Target, a cupin domain-containing protein from Archaea: MKIINMRDLKEVSSSGERGQVIIIDCINEKDIVLGVREIGPNSMAPKRPHHHPLRQAMFVIEGTGFVTNGIERYRFKPGDFIVIDTNEEHYFESEGERVKMIEVRFP

Starting antibody Fv: VH: QVQLQQSGAELARPGASVKLSCKATGYTFTSYWMQWVKQRPGQGMEWIGAIDPENGFARYTQKFKGKATLTADKSSSTAFMQLRSLASEDSAVYYCARYKFIGEKSQLDYWGQGTTLTVSS VL: QAVVTQESALTTSPGETVTLTCRSSTGAVTDLHQPNWVQEKPDHLFTGLIGGTSIRIPGVPARFSGSLIGDKAALTITGAQTEDEAIYFCALVINGNLVFGGGTKLTVL

Backbone model:
């Protein structure tokens, strides 16, 4: 049993075309990811270049923005769960403030 | 003034590939998704797919996966569609269209003039 | 396989009000379907008119309006003009896909 504060985890910067994403993983294994994602203001988090057929769920901690697949666009706010099927690719867009989310990926 | 200028008519043989272009002017190319649409006489209009020019992320309808490849070149403000393994049913007019989001709502606001592709046996 | 259905042809006269409809095989058309209306004039001249059900694209004449009527999306031309003779396509978002109707040929005599 462990208790780990996110401040003690490694931060990894991932550059997108329209901004920076900070990645803080507590668990990053073949079939499970648990971590924090921070999207800077006025930014878009690009599709991750991974080929794993994992399901994805996000929980919005702070900030507002949109999730889109290029055809549909849905607003999110703090407290929202965003559930994404393995068969659909999505982008997250931030507005004028930073967005912070928990990401879970699982089979 | 927003303009989408598409490449000229194409004549191709069955089994060949073709790359169609759509040059955008009058707006920030990377700020809007680009849609691609196929129109055949008597068949109406079919959505092929969409591309975000900012990062090259593209999605396709199931029918066009493996048939079409969408790309974008930010330096020339040009979107491209490659069609491969051409057959007679690929003979059509192909359009690019700009896709604007206003909050959660969407608009197909500006269209290219179309590119006629003829696949002859 | 969603099918979007429009009237194949309608005839009107200058000054009359005409309504074009757009229905889905999957059920009632709602704002979530993002109804769009696009005009095609001769030589493949496509112009966006309306998106998000009722939001007129800038520069589109005020005589064009969009709405939901019953289970359908609708494009209403209030006071049709001879220049409105065209083919009108609707497009709906259905299950993450953009689906076009067959188009309505509007004749203005």

The site spans target loop residues Glu17, Arg18, Met44 to Lys47, Asn69 to Glu72, Glu89 and His90, and strand residues Phe66, Thr68, Arg73 to Arg75 and Tyr91. Binder residues carry H: (heavy) or L: (light), target residues have no prefix, and numbering is sequential along each chain. All structures and binding outcomes here are computed, not measured. Each mutant is compared with the baseline, the best design so far.

## Mutant 1

Problem: What do H:Arg59Leu, H:Tyr99Arg and H:Phe101Leu do to the starting design?

Solution: Predicted affinity is far lower, and no reliable pose emerges. Originally H:Arg59 hydrogen-bonds to Asn69, H:Tyr99 bonds to the Ile71 backbone, and H:Phe101 lies along Gly70 to Arg73. Changing all three probably undoes the grip on this stretch.

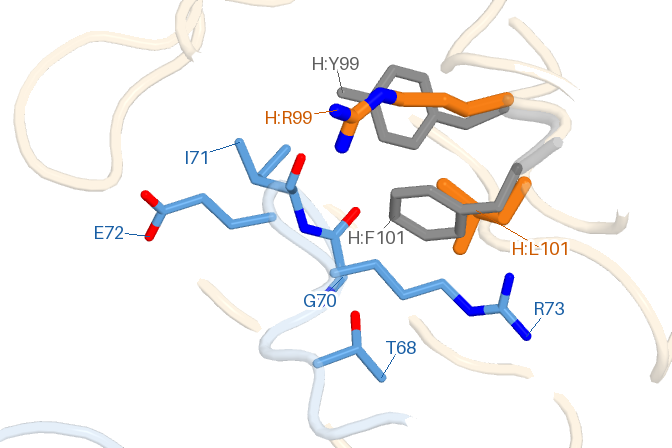
H:Phe101Leu and H:Tyr99Arg overlaid on the baseline pose near Gly70 to Arg73, with old side chains gray, new ones orange and target residues blue. Each close-up shows one of several predicted models, with close polar atoms joined by dashes; the text follows the consensus of the predictions, so the two can differ.

## Mutant 2

Problem: How do H:Asp52Met, H:Glu54Gln and H:Phe57Val fare in CDR-H2?

Solution: They bring a predicted gain and become the baseline. H:Gln54 replaces an acid close to Glu17 with an amide that hydrogen-bonds to its backbone. Relieving that repulsion may outweigh losing the H:Asp52 salt bridge to Arg18 and the H:Phe57 contact with Glu89. H:Met52 and H:Val57 both still touch Tyr91.

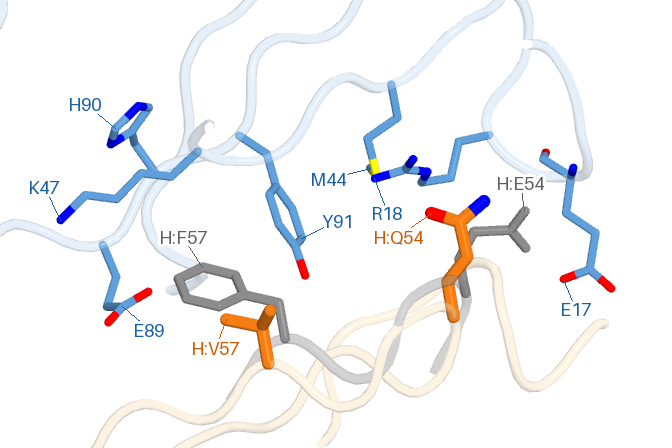
H:Phe57Val and H:Glu54Gln with Glu17, Arg18, Glu89 and Tyr91.

## Mutant 3

Problem: What follows from H:Trp33Val, H:Gly56Phe and L:Asn97Gln?

Solution: A large predicted loss follows, with the complex too uncertain to interpret. H:Trp33 in CDR-H1 covers Asn69, Gly70 and Tyr91 in the baseline, while the other two positions contribute little contact. Valine may leave a gap here.

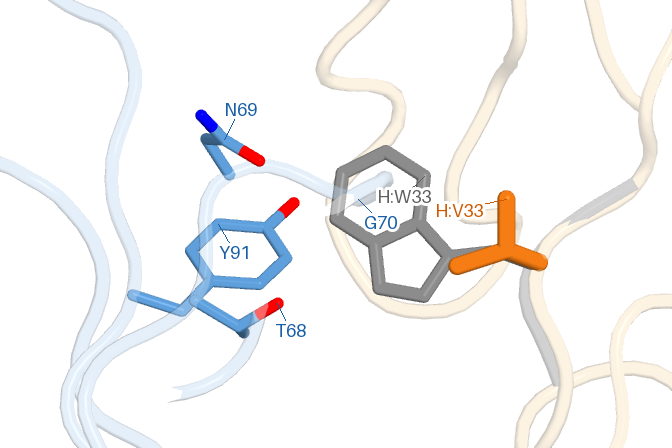
H:Trp33Val overlaid on the baseline pose near Asn69, Gly70 and Tyr91.

## Mutant 4

Problem: What happens with H:Met52Ser and H:Gly103Glu?

Solution: The mutant is a poorer predicted binder. Small, polar H:Ser52 gives up the packing on Tyr91. In CDR-H3, H:Glu103 loses glycine's backbone hydrogen bond to Arg73 and forms no salt bridge in exchange. Contacts with Asn69 and Gly70 also thin out.

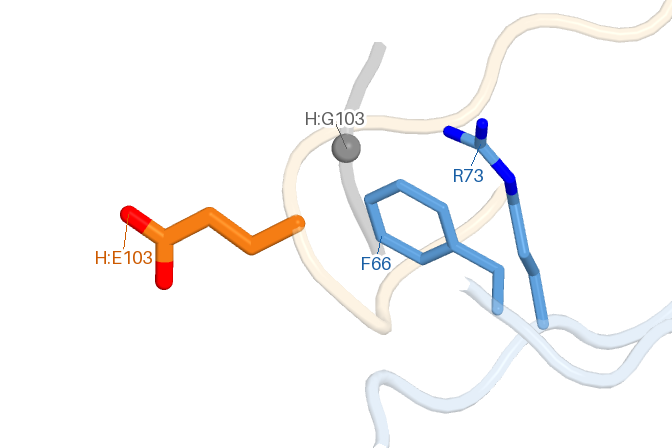
H:Gly103Glu with Phe66 and Arg73.

## Mutant 5

Problem: How does the baseline respond to H:Ala58Asp and L:Asn97Gln?

Solution: Predicted affinity is higher, and both mutations are kept. The contacts do not explain why. H:Ala58 grazes Glu89 and its replacement grazes Tyr91, while L:97 only brushes Ile71 with either amide.

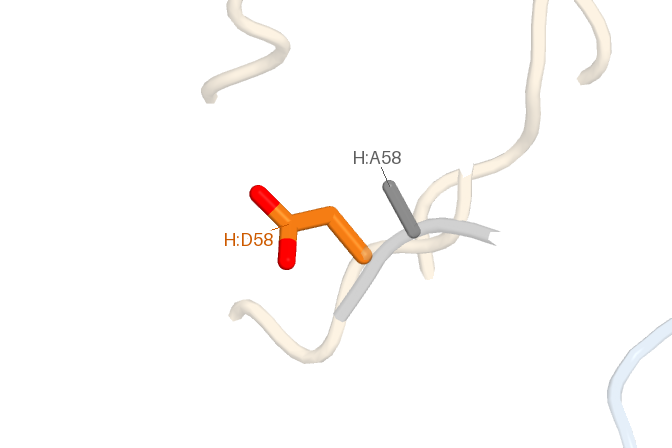
H:Ala58Asp, with no target residue close enough to draw.

## Mutant 6

Problem: What comes of H:Trp33Phe, H:Gln54Asp and H:Asn55Asp?

Solution: The result is a predicted loss. H:Asp54 gains a salt bridge to Arg18, and H:Asp55 moves from Arg18 to hydrogen-bond with Tyr91. However, an acid again sits near Glu17, and the smaller H:Phe33 ring misses Asn69. These costs may exceed the value of the new bonds.

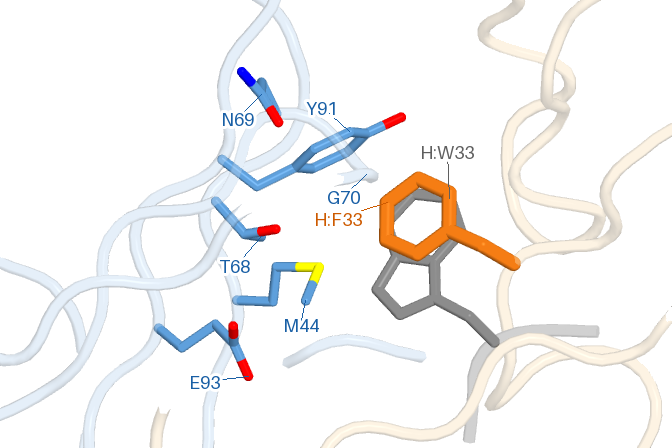
H:Trp33Phe with Asn69, Gly70 and Tyr91.

## Mutant 7

Problem: How does CDR-H3 take H:Tyr99Leu, H:Phe101Leu and H:Glu104Asn?

Solution: Predicted affinity is much lower. H:Leu99 touches Ile71 but has no hydroxyl to bond with its backbone, although H:Ser106 picks up such a bond. H:Leu101 keeps only Arg73 from the ring's broad footprint. H:Asn104 loses glutamate's packing on Tyr74 and Arg75 and its bond to the Arg75 backbone. The shorter side chains seem unable to span this surface.

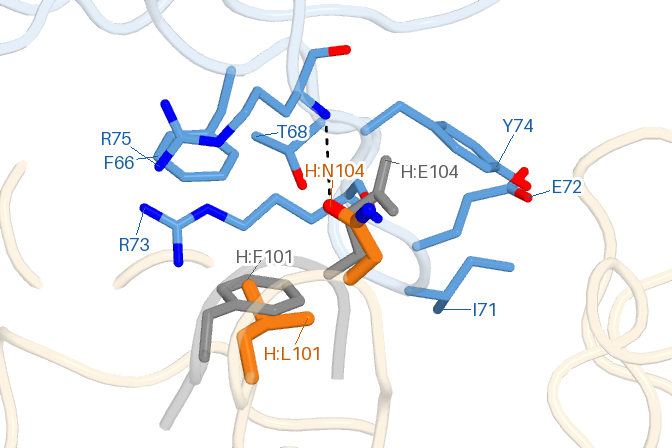
H:Phe101Leu and H:Glu104Asn with Ile71 to Arg75.

## Mutant 8

Problem: What is the effect of H:Trp33Val, H:Gly56Phe and H:Val57Phe?

Solution: This is a better predicted binder and the new baseline. Where valine meets only Tyr91, H:Phe57 packs against Lys47, Asn69, Glu89, His90 and Tyr91. H:Asn55 gains Met44 and a hydrogen bond to the Ala45 backbone, while H:Arg59 keeps only its backbone bond to Asn69. H:Val33 barely reaches the target, and H:Phe56 makes no lasting contact.

Mutant 3 shares the first two mutations, so the restored ring may compensate for the missing tryptophan, though the backgrounds also differ at H:58.

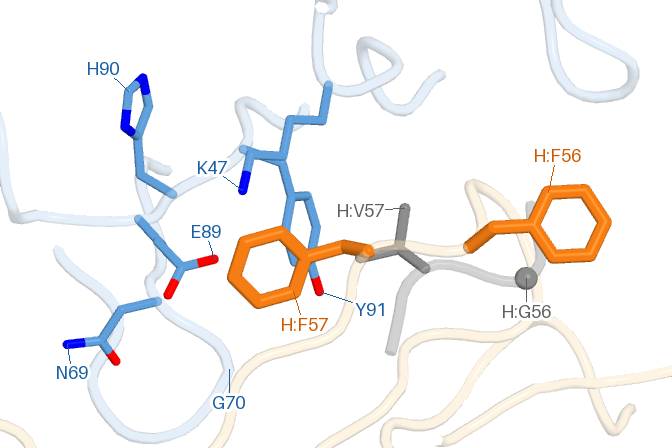
H:Val57Phe and H:Gly56Phe with Lys47, Asn69, Glu89, His90 and Tyr91.

## Mutant 9

Problem: Where do H:Arg59Tyr, H:Phe101Trp and L:Gly96Leu lead?

Solution: They lead to a large predicted loss and an unreliable pose. Arginine's bond to Asn69 is at stake, and added bulk at H:101 and L:96 could crowd Ile71 and Glu72, which both positions border.

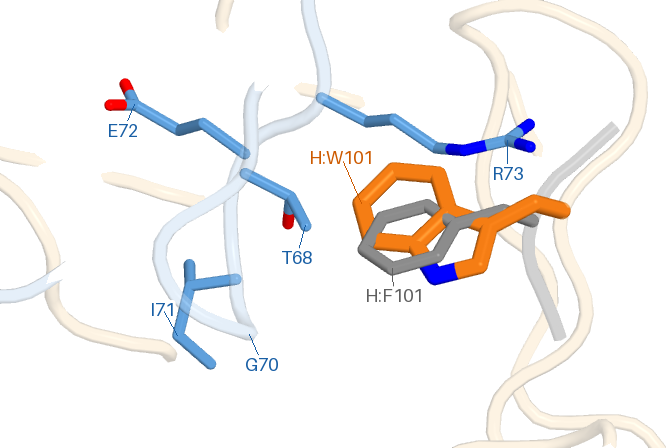
H:Phe101Trp with Gly70 to Arg73.

## Mutant 10

Problem: What do H:Gln54Tyr and L:Ile57Val change?

Solution: The mutant is a far poorer predicted binder. H:Gln54 rests on Met44, but tyrosine finds no stable partner, and H:Asn55 loses Met44 too. L:57 stays off the target either way, so disruption around Met44 is the likelier cause.

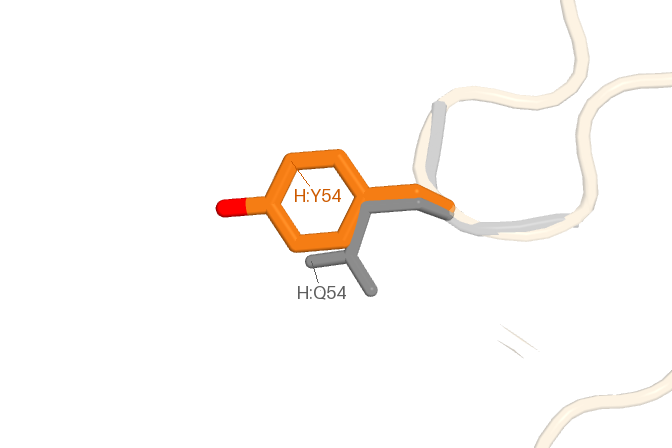
H:Gln54Tyr, with the old binder overlaid on the new pose and no target residue near enough to draw.

## Mutant 11

Problem: How does the interface handle H:Met52Phe and H:Phe57Tyr?

Solution: Predicted affinity ends up far lower, with no dependable binding mode. Flexible H:Met52 fits against Met44 and Tyr91, and H:Phe57 is closely surrounded. A rigid ring at the first position or an extra hydroxyl at the second may not fit.

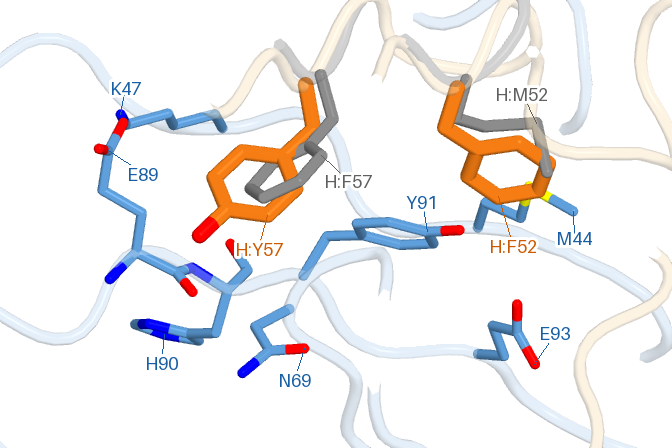
H:Phe57Tyr and H:Met52Phe overlaid on the baseline pose near Met44, Lys47 and Tyr91.

## Mutant 12

Problem: What results from H:Gln54Asp with H:Phe56Gly?

Solution: The predicted loss is large. H:Asp54 keeps Met44 and adds a salt bridge to Arg18, but H:Asn55 loses its bond to Ala45. Neither residue at H:56 holds the target, so any effect there is probably through loop shape.

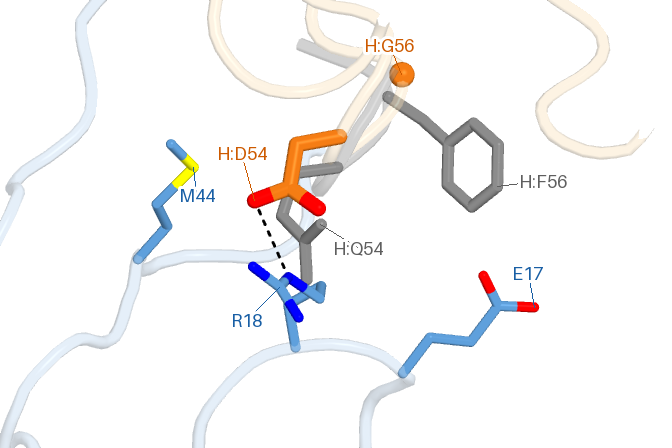
H:Gln54Asp and H:Phe56Gly with Glu17, Arg18 and Met44.

## Mutant 13

Problem: How do H:Asp58Phe and H:Gly103Val compare with the baseline?

Solution: Their predicted affinity is lower. H:Val103 preserves the backbone bond to Arg73, and H:58 still only skims Glu89. H:Phe57 gains Gly70 while H:Asn55 loses its Ala45 bond, suggesting an unfavorable shift of CDR-H2.

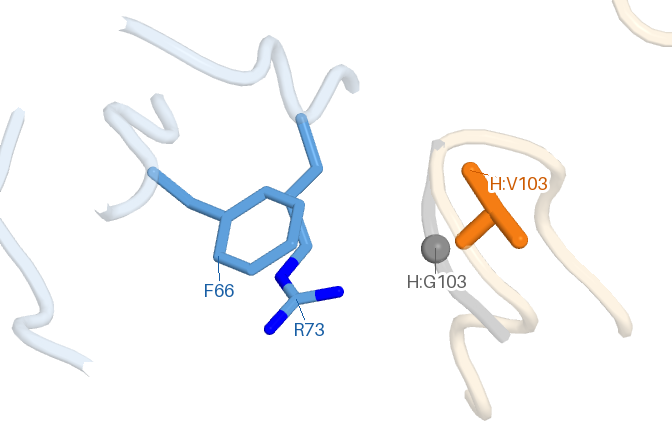
H:Gly103Val with Phe66 and Arg73.

## Mutant 14

Problem: What happens when H:Arg59Pro accompanies L:Leu98Trp?

Solution: A much poorer predicted binder results, with no trustworthy placement. Proline cannot donate arginine's hydrogen bond to Asn69 and restricts the backbone. Tryptophan may also be too large where L:Leu98 nestles against Ile71.

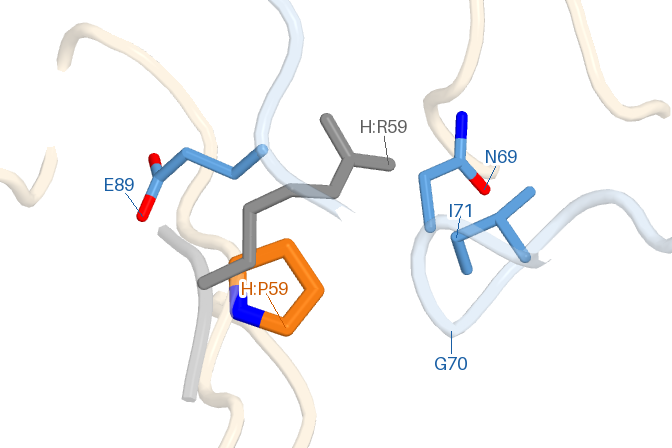
H:Arg59Pro overlaid on the baseline pose near Asn69 and Glu89.

## Mutant 15

Problem: What is the outcome of H:Val33Trp, H:Met52Lys and H:Gln54Glu?

Solution: It is a large predicted loss, despite new contacts. H:Trp33 again covers Asn69, Gly70 and Tyr91. H:Lys52 trades methionine's packing for a hydrogen bond to Tyr91 and a salt bridge to Glu93, and H:Glu54 pairs with Arg18. The H:Asn55 bond to Ala45 disappears, and stripping water from the new charges may cost more than their pairing returns.

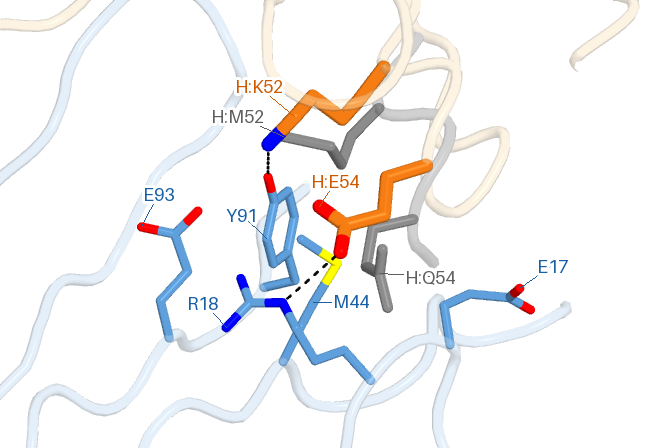
H:Gln54Glu and H:Met52Lys with Arg18, Met44, Tyr91 and Glu93.

## Mutant 16

Problem: How do H:Asp58His and H:Arg59Phe perform?

Solution: Predicted affinity is far lower. H:58 remains peripheral. H:Phe59 packs on Asn69, Gly70 and Glu89 but cannot supply arginine's hydrogen bond. The loop seems to slip, as H:Met52 loses Met44, H:Asn55 loses Ala45 and H:Phe57 exchanges Asn69 for Pro46.

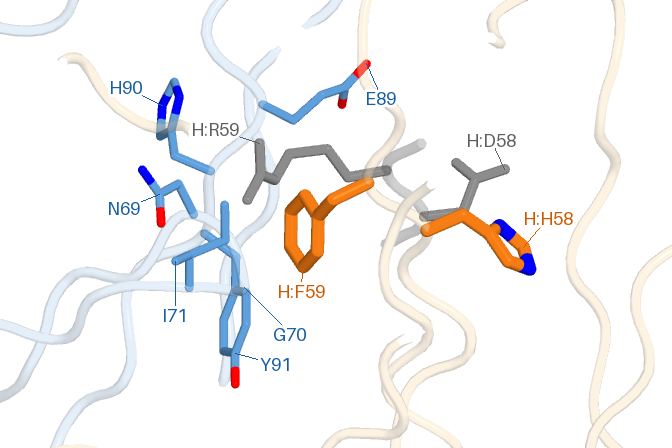
H:Arg59Phe and H:Asp58His with Asn69, Gly70 and Glu89.

## Mutant 17

Problem: What do H:Val33Ala and H:Glu104Gly do?

Solution: They give a large predicted loss, leaving the pose unresolved. H:Val33 has little contact to lose, whereas H:Glu104 packs on Arg73 and Tyr74 and bonds to the Arg75 backbone. Removing that side chain is the likelier cause.

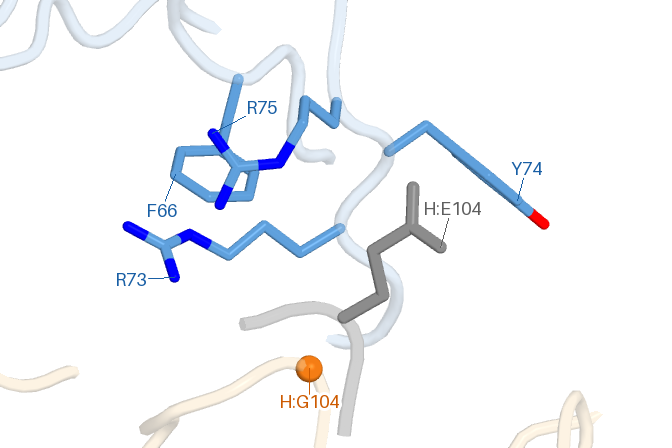
H:Glu104Gly overlaid on the baseline pose near Arg73, Tyr74 and Arg75.

## The resulting design

Mutant 8 is the best overall, a far better predicted binder than the start, with a confidently modeled interface. It carries H:Trp33Val, H:Asp52Met, H:Glu54Gln, H:Gly56Phe, H:Ala58Asp and L:Asn97Gln, with the original H:Phe57 restored.

Final sequence: VH: QVQLQQSGAELARPGASVKLSCKATGYTFTSYVMQWVKQRPGQGMEWIGAIMPQNFFDRYTQKFKGKATLTADKSSSTAFMQLRSLASEDSAVYYCARYKFIGEKSQLDYWGQGTTLTVSS VL: QAVVTQESALTTSPGETVTLTCRSSTGAVTDLHQPNWVQEKPDHLFTGLIGGTSIRIPGVPARFSGSLIGDKAALTITGAQTEDEAIYFCALVINGQLVFGGGTKLTVL

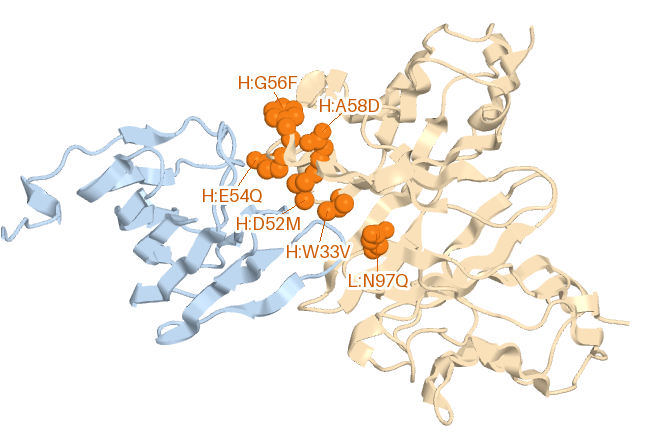
The final complex, with the target pale blue, the binder pale orange and side chains that differ from the start as orange spheres.

## What does this target want?

Every mutant combines mutations, so preferences at single positions are inferences.

Along Asn69 to Arg75, the predictions favor hydrogen bonds to the target's backbone from H:Gln35, H:Arg59, H:Tyr99, H:Gly103 and H:Glu104. They also favor hydrophobic packing around Ile71 from H:Trp47, H:Tyr99, H:Phe101, L:Val93 and L:Leu98.

Around Met44 and Tyr91, they favor flexible, nonpolar H:Met52, neutral amides at H:54 and H:55, and phenylalanine at H:57. With that ring present, H:33 can be as small as valine. H:Lys74 supplies a complementary charge for Glu17.

The predictions argue against replacing H:Arg59, H:Tyr99, H:Phe101 or H:Glu104, adding a side chain at H:103, or enlarging residues beside Ile71. They also disfavor an acid at H:54, even when it forms a salt bridge with Arg18.